# Mutating a minibinder against a CBS-domain protein

Our target was a signal transduction protein with CBS domains, from Pseudomonadota.

Its sequence was: MSKPAVSELILHRSPIVMRDTATVLEACKIMQKHRIGAIIVVDEEKRPVGIFTGRDAVNRVLAKGLDGRRTLLSAVMTAKPDCVSPDWVTLDALRQMSDCGYRHLPVVKDGKIVGLVSRGDFRLMDQVRLDEETGYWERI

The starting minibinder was: GISLREFVKRLVAFSDYQIEEKGISPEKVFEKLEDIMKKRGLSEEQYYRLRVYFYNYLYFKYEHLQ

Backbone model:
């Protein structure tokens, strides 16, 4: 019996990326529109340089009184986030998220972003809602 | 003709019954689930997402009890 791999979780899904020079407001609008909890942040050469989450918007922007219209993702993102590969066993990715307090892990192959794993990928109701095309955000 | 939601709920109940009442190992139950899901005619995405879900469900619910 083969253990499920991260590649199985990200099948047919493309993560949404934004430039490190994009604003927090732009990122939050994208997260709202696509009902996602995280944006992978890239540099001018499209290399992954950070991750920005809804949690970051609360803790690093709103709670700090920063103006999301003027705050760049580079100023408030988690730089150099931990990443996994498509070949990782899904259980190990889940353990890393639990042990390190991450809700999202970028998936990288050959230096390129190929996906994003979230804790919601392991919940039954999120799987059912995706099939119903409800478009629900990953539940907190 | 049952919905995907109902299908998944039935698989959860089936898995719990097989392990708790029949004493079948979580590993063997997972193999049975794979066969059942393959016969349902799920899309590739649906199949792999449910495969990941049930593997983790069985691992955390039952292997920590052994």

All structures and binding outcomes here were computed predictions, and none was measured in an experiment.

1. We began with N56F, and it ranked better than the starting design. With Asn56 in its third helix, the binder could not be placed reliably on the target. With Phe56 it settled into position, the ring resting against the target's Thr90, Leu91 and Phe122. That largely nonpolar patch probably suited a ring better than a polar amide. This mutant became the template, the best design so far and the basis for further mutations.

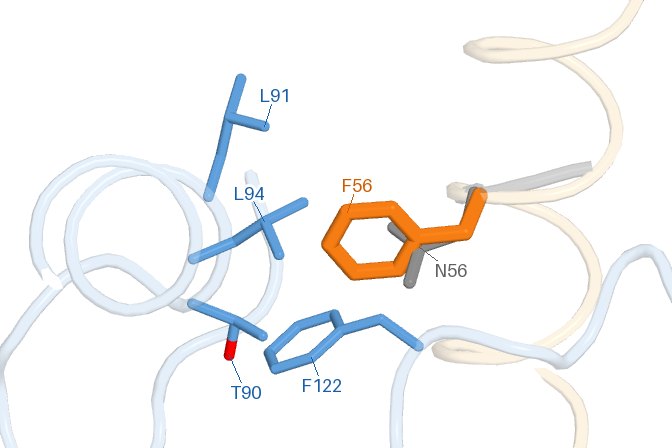
N56F beside target Thr90, Leu91 and Phe122, with the old binder overlaid on the new pose, the old side chain gray, the new one orange and target residues blue. These views use one predicted model apiece and draw its polar contacts as dashes; the text counts only contacts that most of the models share.

2. Next came Q46K/R51Y/V52R/F60E, which ranked far worse. In the template, Arg51 formed a salt bridge with target Glu8 and hydrogen-bonded to Ser2, while binder Val52 nestled against target Pro4, Glu8 and Leu9. The mutant had no dependable placement. Losing the salt bridge or forcing a long, charged arginine into the valine's space could explain that, though the mutations could not be judged separately. The template stayed.

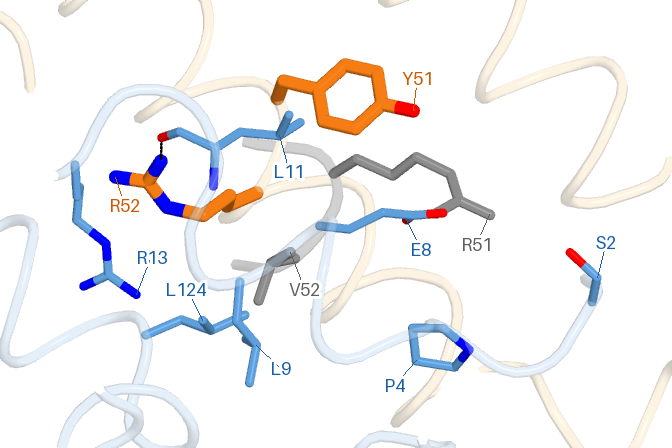
V52R and R51Y near target Ser2, Pro4, Glu8 and Leu9.

3. E45L/R49E was predicted to be highly damaging and was dropped. Binder Glu45 had touched target His12, and binder Arg49 had paired with target Glu133 and leaned on Trp137, despite the like charge of Arg13 nearby. You might expect a glutamate to relieve that repulsion, but the binder no longer docked convincingly. Perhaps the existing interactions were worth more than the relief.

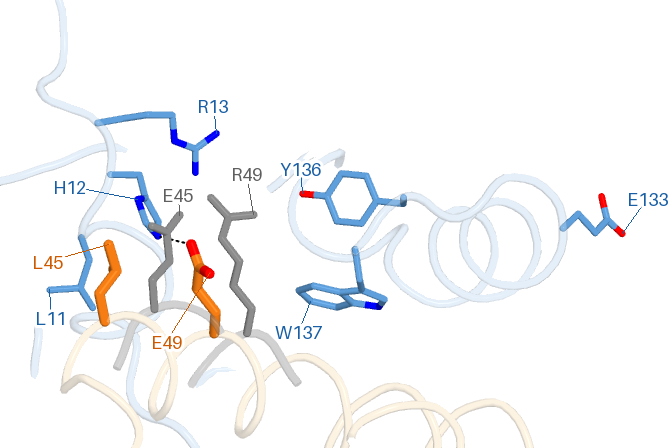
R49E and E45L with target His12, Arg13, Glu133 and Trp137.

4. With Q46I/F56T, computed binding went up, giving a new template. Ile46 gave up the glutamine's contact with target Trp137, and the smaller Thr56 still reached target Leu91 and Phe122. The binder shifted: its Val52 now met target Thr90 and Phe122, and its Glu44 hydrogen-bonded to target His12, while its first helix lost some contacts. The benefit may have come from this reseating as a whole.

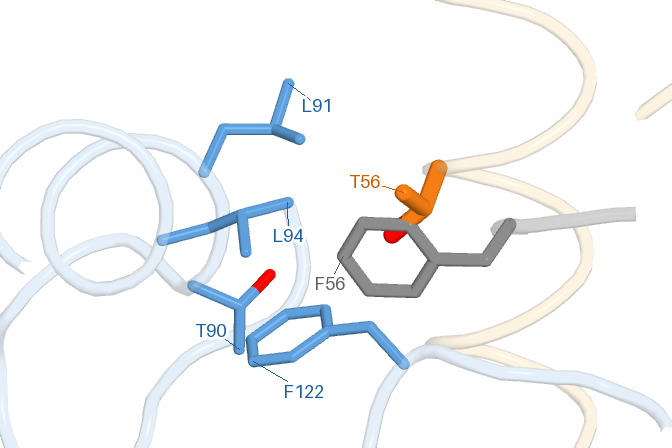
F56T beside target Thr90, Leu91, Leu94 and Phe122.

5. V52A/Y55M was a poorer predicted binder and was not kept. Binder Tyr55 had spread across target Met1, Lys3, Pro4 and Leu91, whereas methionine reached only Glu8. Binder Ala52 lost the valine's hold on target Thr90 and Phe122, and as the binder moved, its Arg51 let go of the target's Ser2 backbone. Losing a broad ring while trimming its neighbor plausibly left this surface poorly covered.

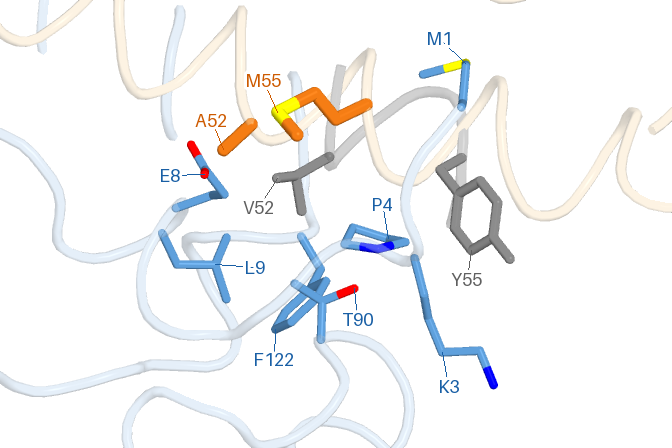
V52A and Y55M among target Met1, Pro4, Glu8, Thr90 and Phe122.

6. F14Y/E34D ranked about the same, so the template stood. Neither phenylalanine nor tyrosine at binder position 14 engaged the target consistently. The pose shifted, bringing binder Asp34 against target Met1 and binder Phe30 against target Pro4. Notice that added contacts did not automatically make a better design.

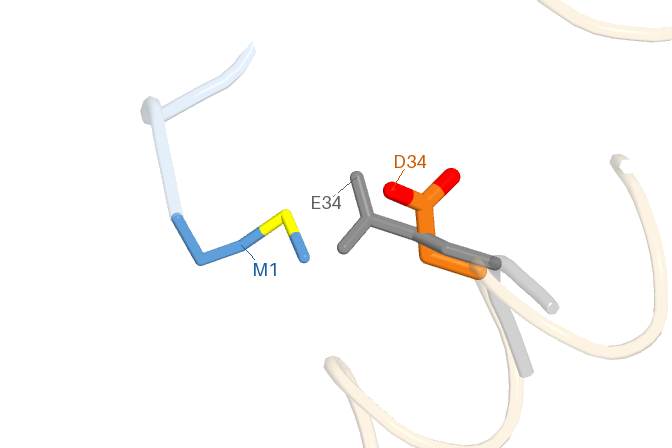
E34D next to target Met1.

7. Y48F on its own was predicted to be tolerated, with no real change, and was not adopted. Both rings lay against target Glu8 and Leu11, and elsewhere binder Ile46 picked up target Ile140. Since the mutation removed only a hydroxyl, the ring appeared to be the useful part of this side chain.

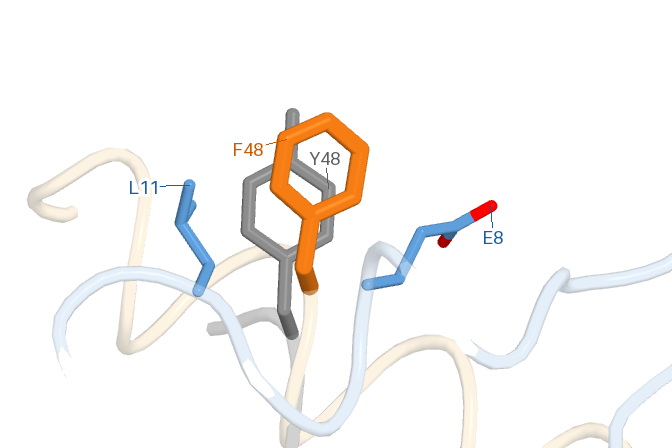
Y48F alongside target Glu8 and Leu11.

8. Y59A/F60L left computed binding about level, and the template was unchanged. Binder Tyr59 had rested on target Leu91, which alanine only grazed, and binder Leu60 lacked the phenylalanine's contact with target Leu94. Binder Thr56 also slipped off Leu91. These rings near the end of the third helix therefore seemed dispensable.

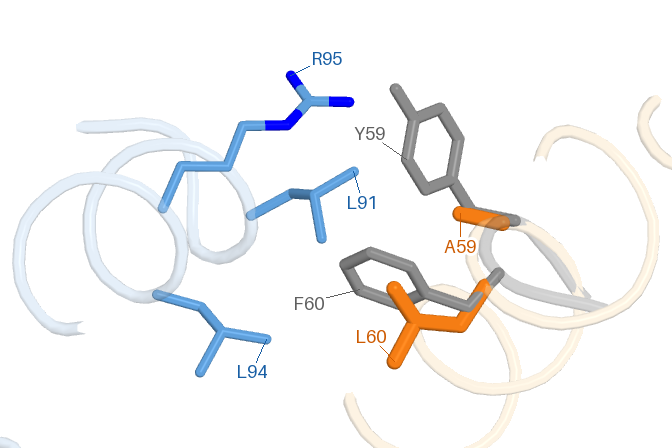
F60L and Y59A near target Leu91, Leu94 and Arg95.

9. T56I/Y59E was predicted to diminish binding and was set aside. Ile56 met target Leu91 and Phe122 just as threonine had, but binder Glu59 lost touch with Leu91 and the pose moved. Removing the tyrosine had just been tolerated, so the likelier causes were a charge beside a nonpolar leucine or extra bulk at position 56.

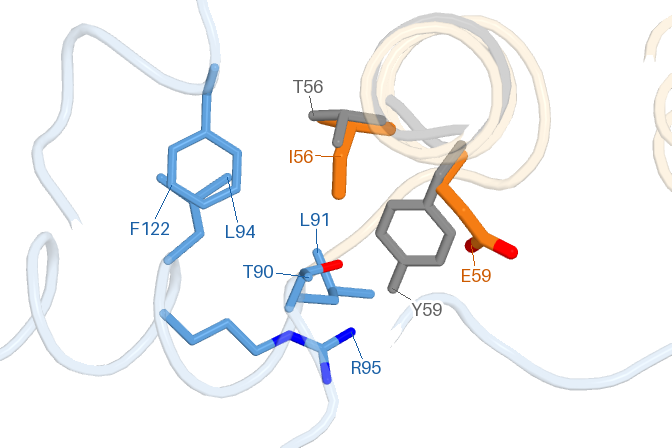
T56I and Y59E with target Leu91, Leu94, Arg95 and Phe122.

10. R49L/R51N ranked far worse and was discarded. In the template, Arg49 sat near the like-charged target Arg13, while binder Arg51 held the target's Ser2 backbone, Pro4 and Glu8. The mutant docked differently, with Leu49 on target Ala57, Val61 and Leu62, and Asn51 on target Gln32. Asparagine, being short and neutral, could not make the salt bridge, which may have helped anchor the template's pose.

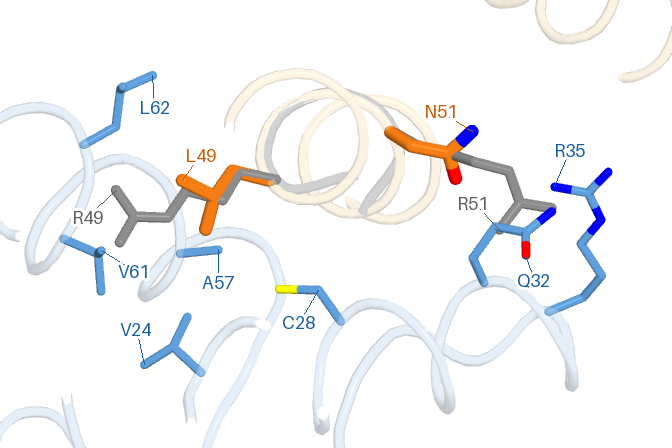
R49L and R51N near target Gln32, Ala57, Val61 and Leu62, with the old binder overlaid on the new pose.

11. For E27D/V52F/T56F, computed binding went down sharply, and the template remained. Binder Glu27 had touched target Met1, and binder Val52 and Thr56, a helical turn apart, had shared target Phe122. The mutant found no reliable position. Phe56 had been accommodated earlier beside Val52, so crowding from a second ring at position 52 was a reasonable, though unproven, explanation.

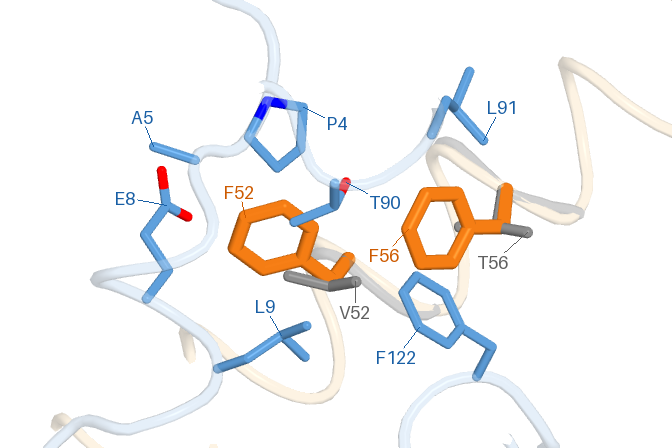
V52F and T56F by target Leu9, Thr90, Leu91 and Phe122, with the mutant overlaid on the template's pose.

12. L50M/V52A was predicted to be advantageous and became the template. Binder Met50 reached target Leu124, where leucine had made no lasting contact. Binder Ala52 kept target Thr90 but released Leu9 and Phe122, and binder Phe30 gained target Pro4. The longer, flexible methionine may have added useful nonpolar packing. Recall that V52A had ranked worse alongside Y55M, which suggested that its partner mutation mattered.

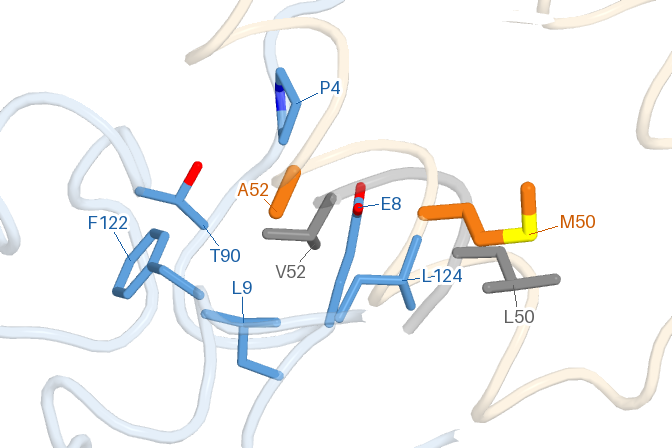
V52A and L50M among target Leu9, Thr90, Phe122 and Leu124.

13. R5G/Y55W gave a poorer predicted binder and went no further. Binder Arg5, in the first helix, had formed a salt bridge with target Glu132, whereas glycine merely brushed Val128. Binder Trp55 kept the tyrosine's contacts with target Lys3, Pro4 and Leu91 and added Met1. That pointed toward the lost salt bridge or glycine's tendency to loosen helices, although tryptophan could not be cleared.

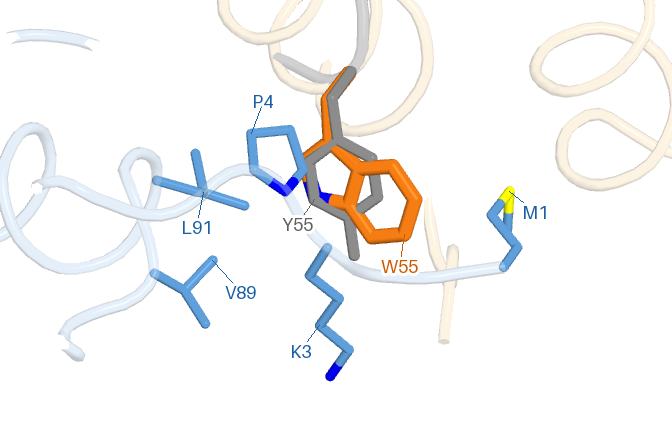
Y55W against target Met1, Lys3, Pro4, Val89 and Leu91.

14. E44W/T56V ranked worse, leaving the template in place. Binder Glu44 had lain against target Leu11 and hydrogen-bonded to His12, but the bulky tryptophan only skimmed Leu11. Binder Val56 sat more firmly on target Leu94 and Phe122 than threonine had, while the binder shifted and its Glu31 left target Met1. Any benefit from that firmer packing was apparently outweighed.

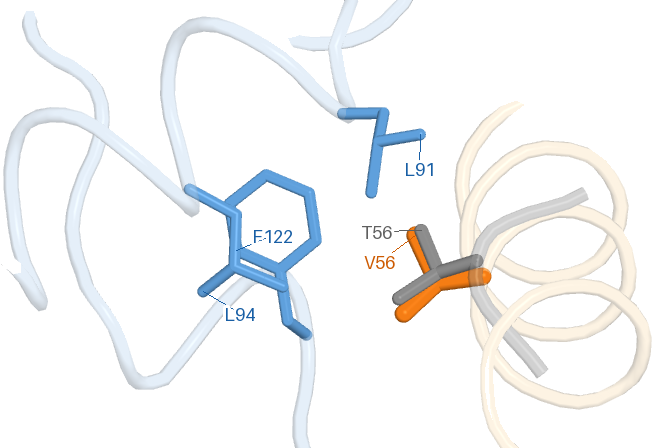
T56V beside target Leu91, Leu94 and Phe122.

15. E34D/D35E/Y48F/F60T was predicted to boost binding, and all four mutations entered the template. Their own contacts did not explain why. Asp34 scarcely reached target Met1, position 35 stayed off the target, Phe48 kept target Glu8 and Leu11, and Thr60 mostly withdrew from target Leu91. The gain may have been indirect, since binder Ala52 now met target Leu9 and Phe122, and binder Tyr55 added target Val89.

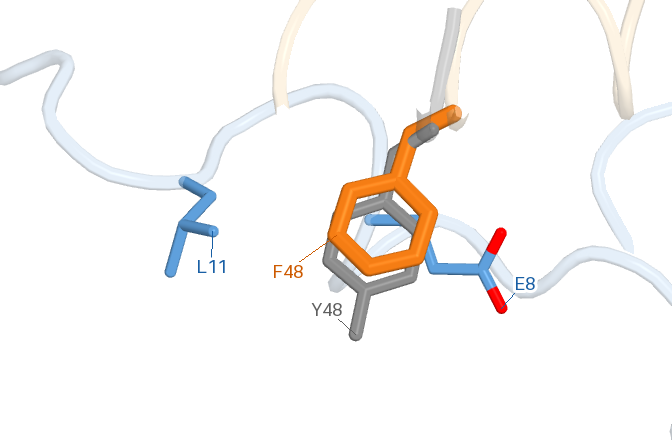
Y48F with target Glu8 and Leu11.

16. F14Y/E44I/Y59M was a better predicted binder and took over as the template. Ile44 stayed on target Leu11 but could not hydrogen-bond to His12, a role that passed to binder Glu45. Met59 settled onto target Leu91, which tyrosine had only brushed in the preceding template, and Tyr14 remained out of contact. Matching nonpolar side chains to the target's leucines plausibly helped, though no mutation was isolated.

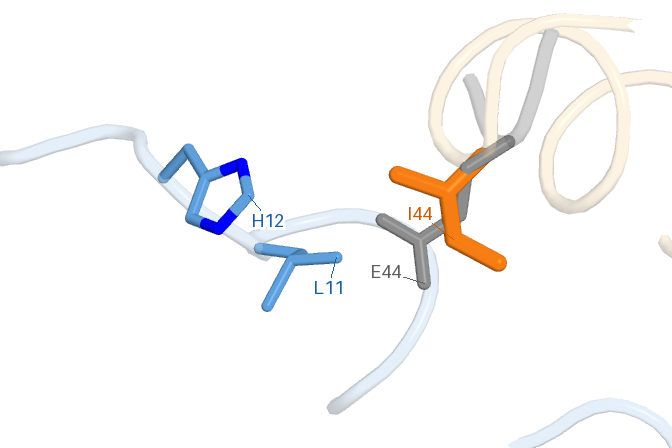
E44I next to target Leu11 and His12.

17. Q18L/D34E/F48K/T56P was predicted to be severely damaging and was rejected. Binder Gln18 had been clear of the target, but Asp34 had touched target Met1, Phe48 target Glu8 and Leu11, and Thr56 target Leu91. No trustworthy pose remained. Proline probably disrupted the main binding helix, and lysine may have been a poor substitute for the flat ring.

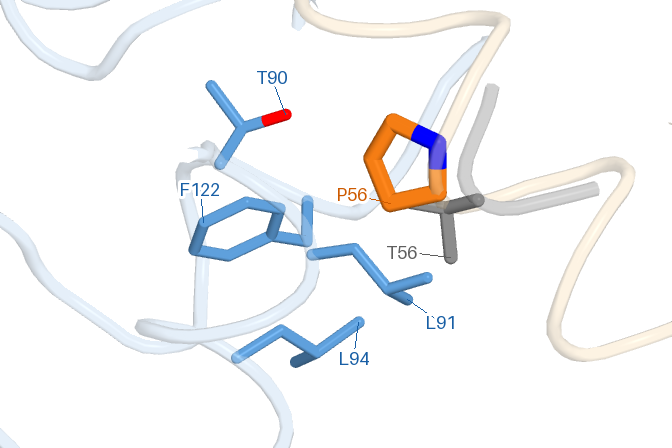
T56P near target Thr90, Leu91, Leu94 and Phe122.

So the best design was mutant 16, which ranked far better than the start and had a confidently predicted interface. It carried F14Y/E34D/D35E/E44I/Q46I/Y48F/L50M/V52A/N56T/Y59M/F60T.

Its sequence was: GISLREFVKRLVAYSDYQIEEKGISPEKVFEKLDEIMKKRGLSIEIYFRMRAYFYTYLMTKYEHLQ

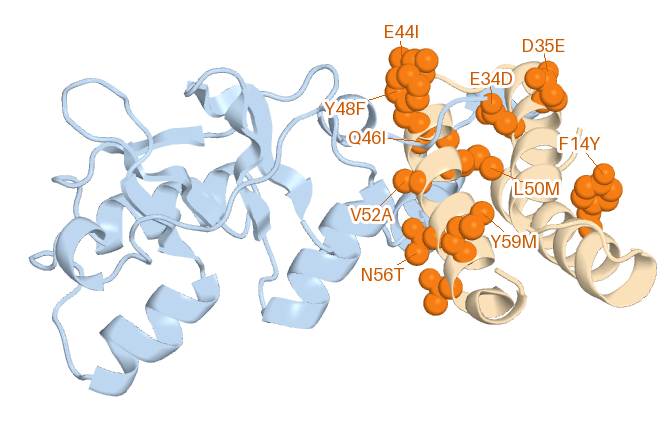
The whole final complex, with the target pale blue, the binder pale orange and side chains that differ from the start as orange spheres.

What, then, did this target want? Bearing in mind that most mutations came in groups, the predictions favored an interface carried by the binder's third helix. At its center, they favored an aromatic ring at position 48 against target Glu8 and Leu11, arginine at 51 for target Glu8 and the nearby backbone, and tyrosine at 55 across target Lys3, Pro4, Val89 and Leu91. Beside these they favored small side chains: alanine or valine at 52 against target Leu9 and Thr90, and threonine at 56 against target Leu91.

Around that center, the predictions favored nonpolar residues at 44, 50 and 59, facing target Leu11, Leu124 and Leu91 respectively. The best design also kept polar partners, with Glu45 at target His12, Arg49 at target Asp121 and Arg5 at target Glu132. The combinations to avoid, by these predictions, were those that removed the binder's arginines at 5, 49 or 51, replaced Tyr55, put bulk at 44 or 52, placed a charge at 48 or 59, or introduced proline into the binding helix.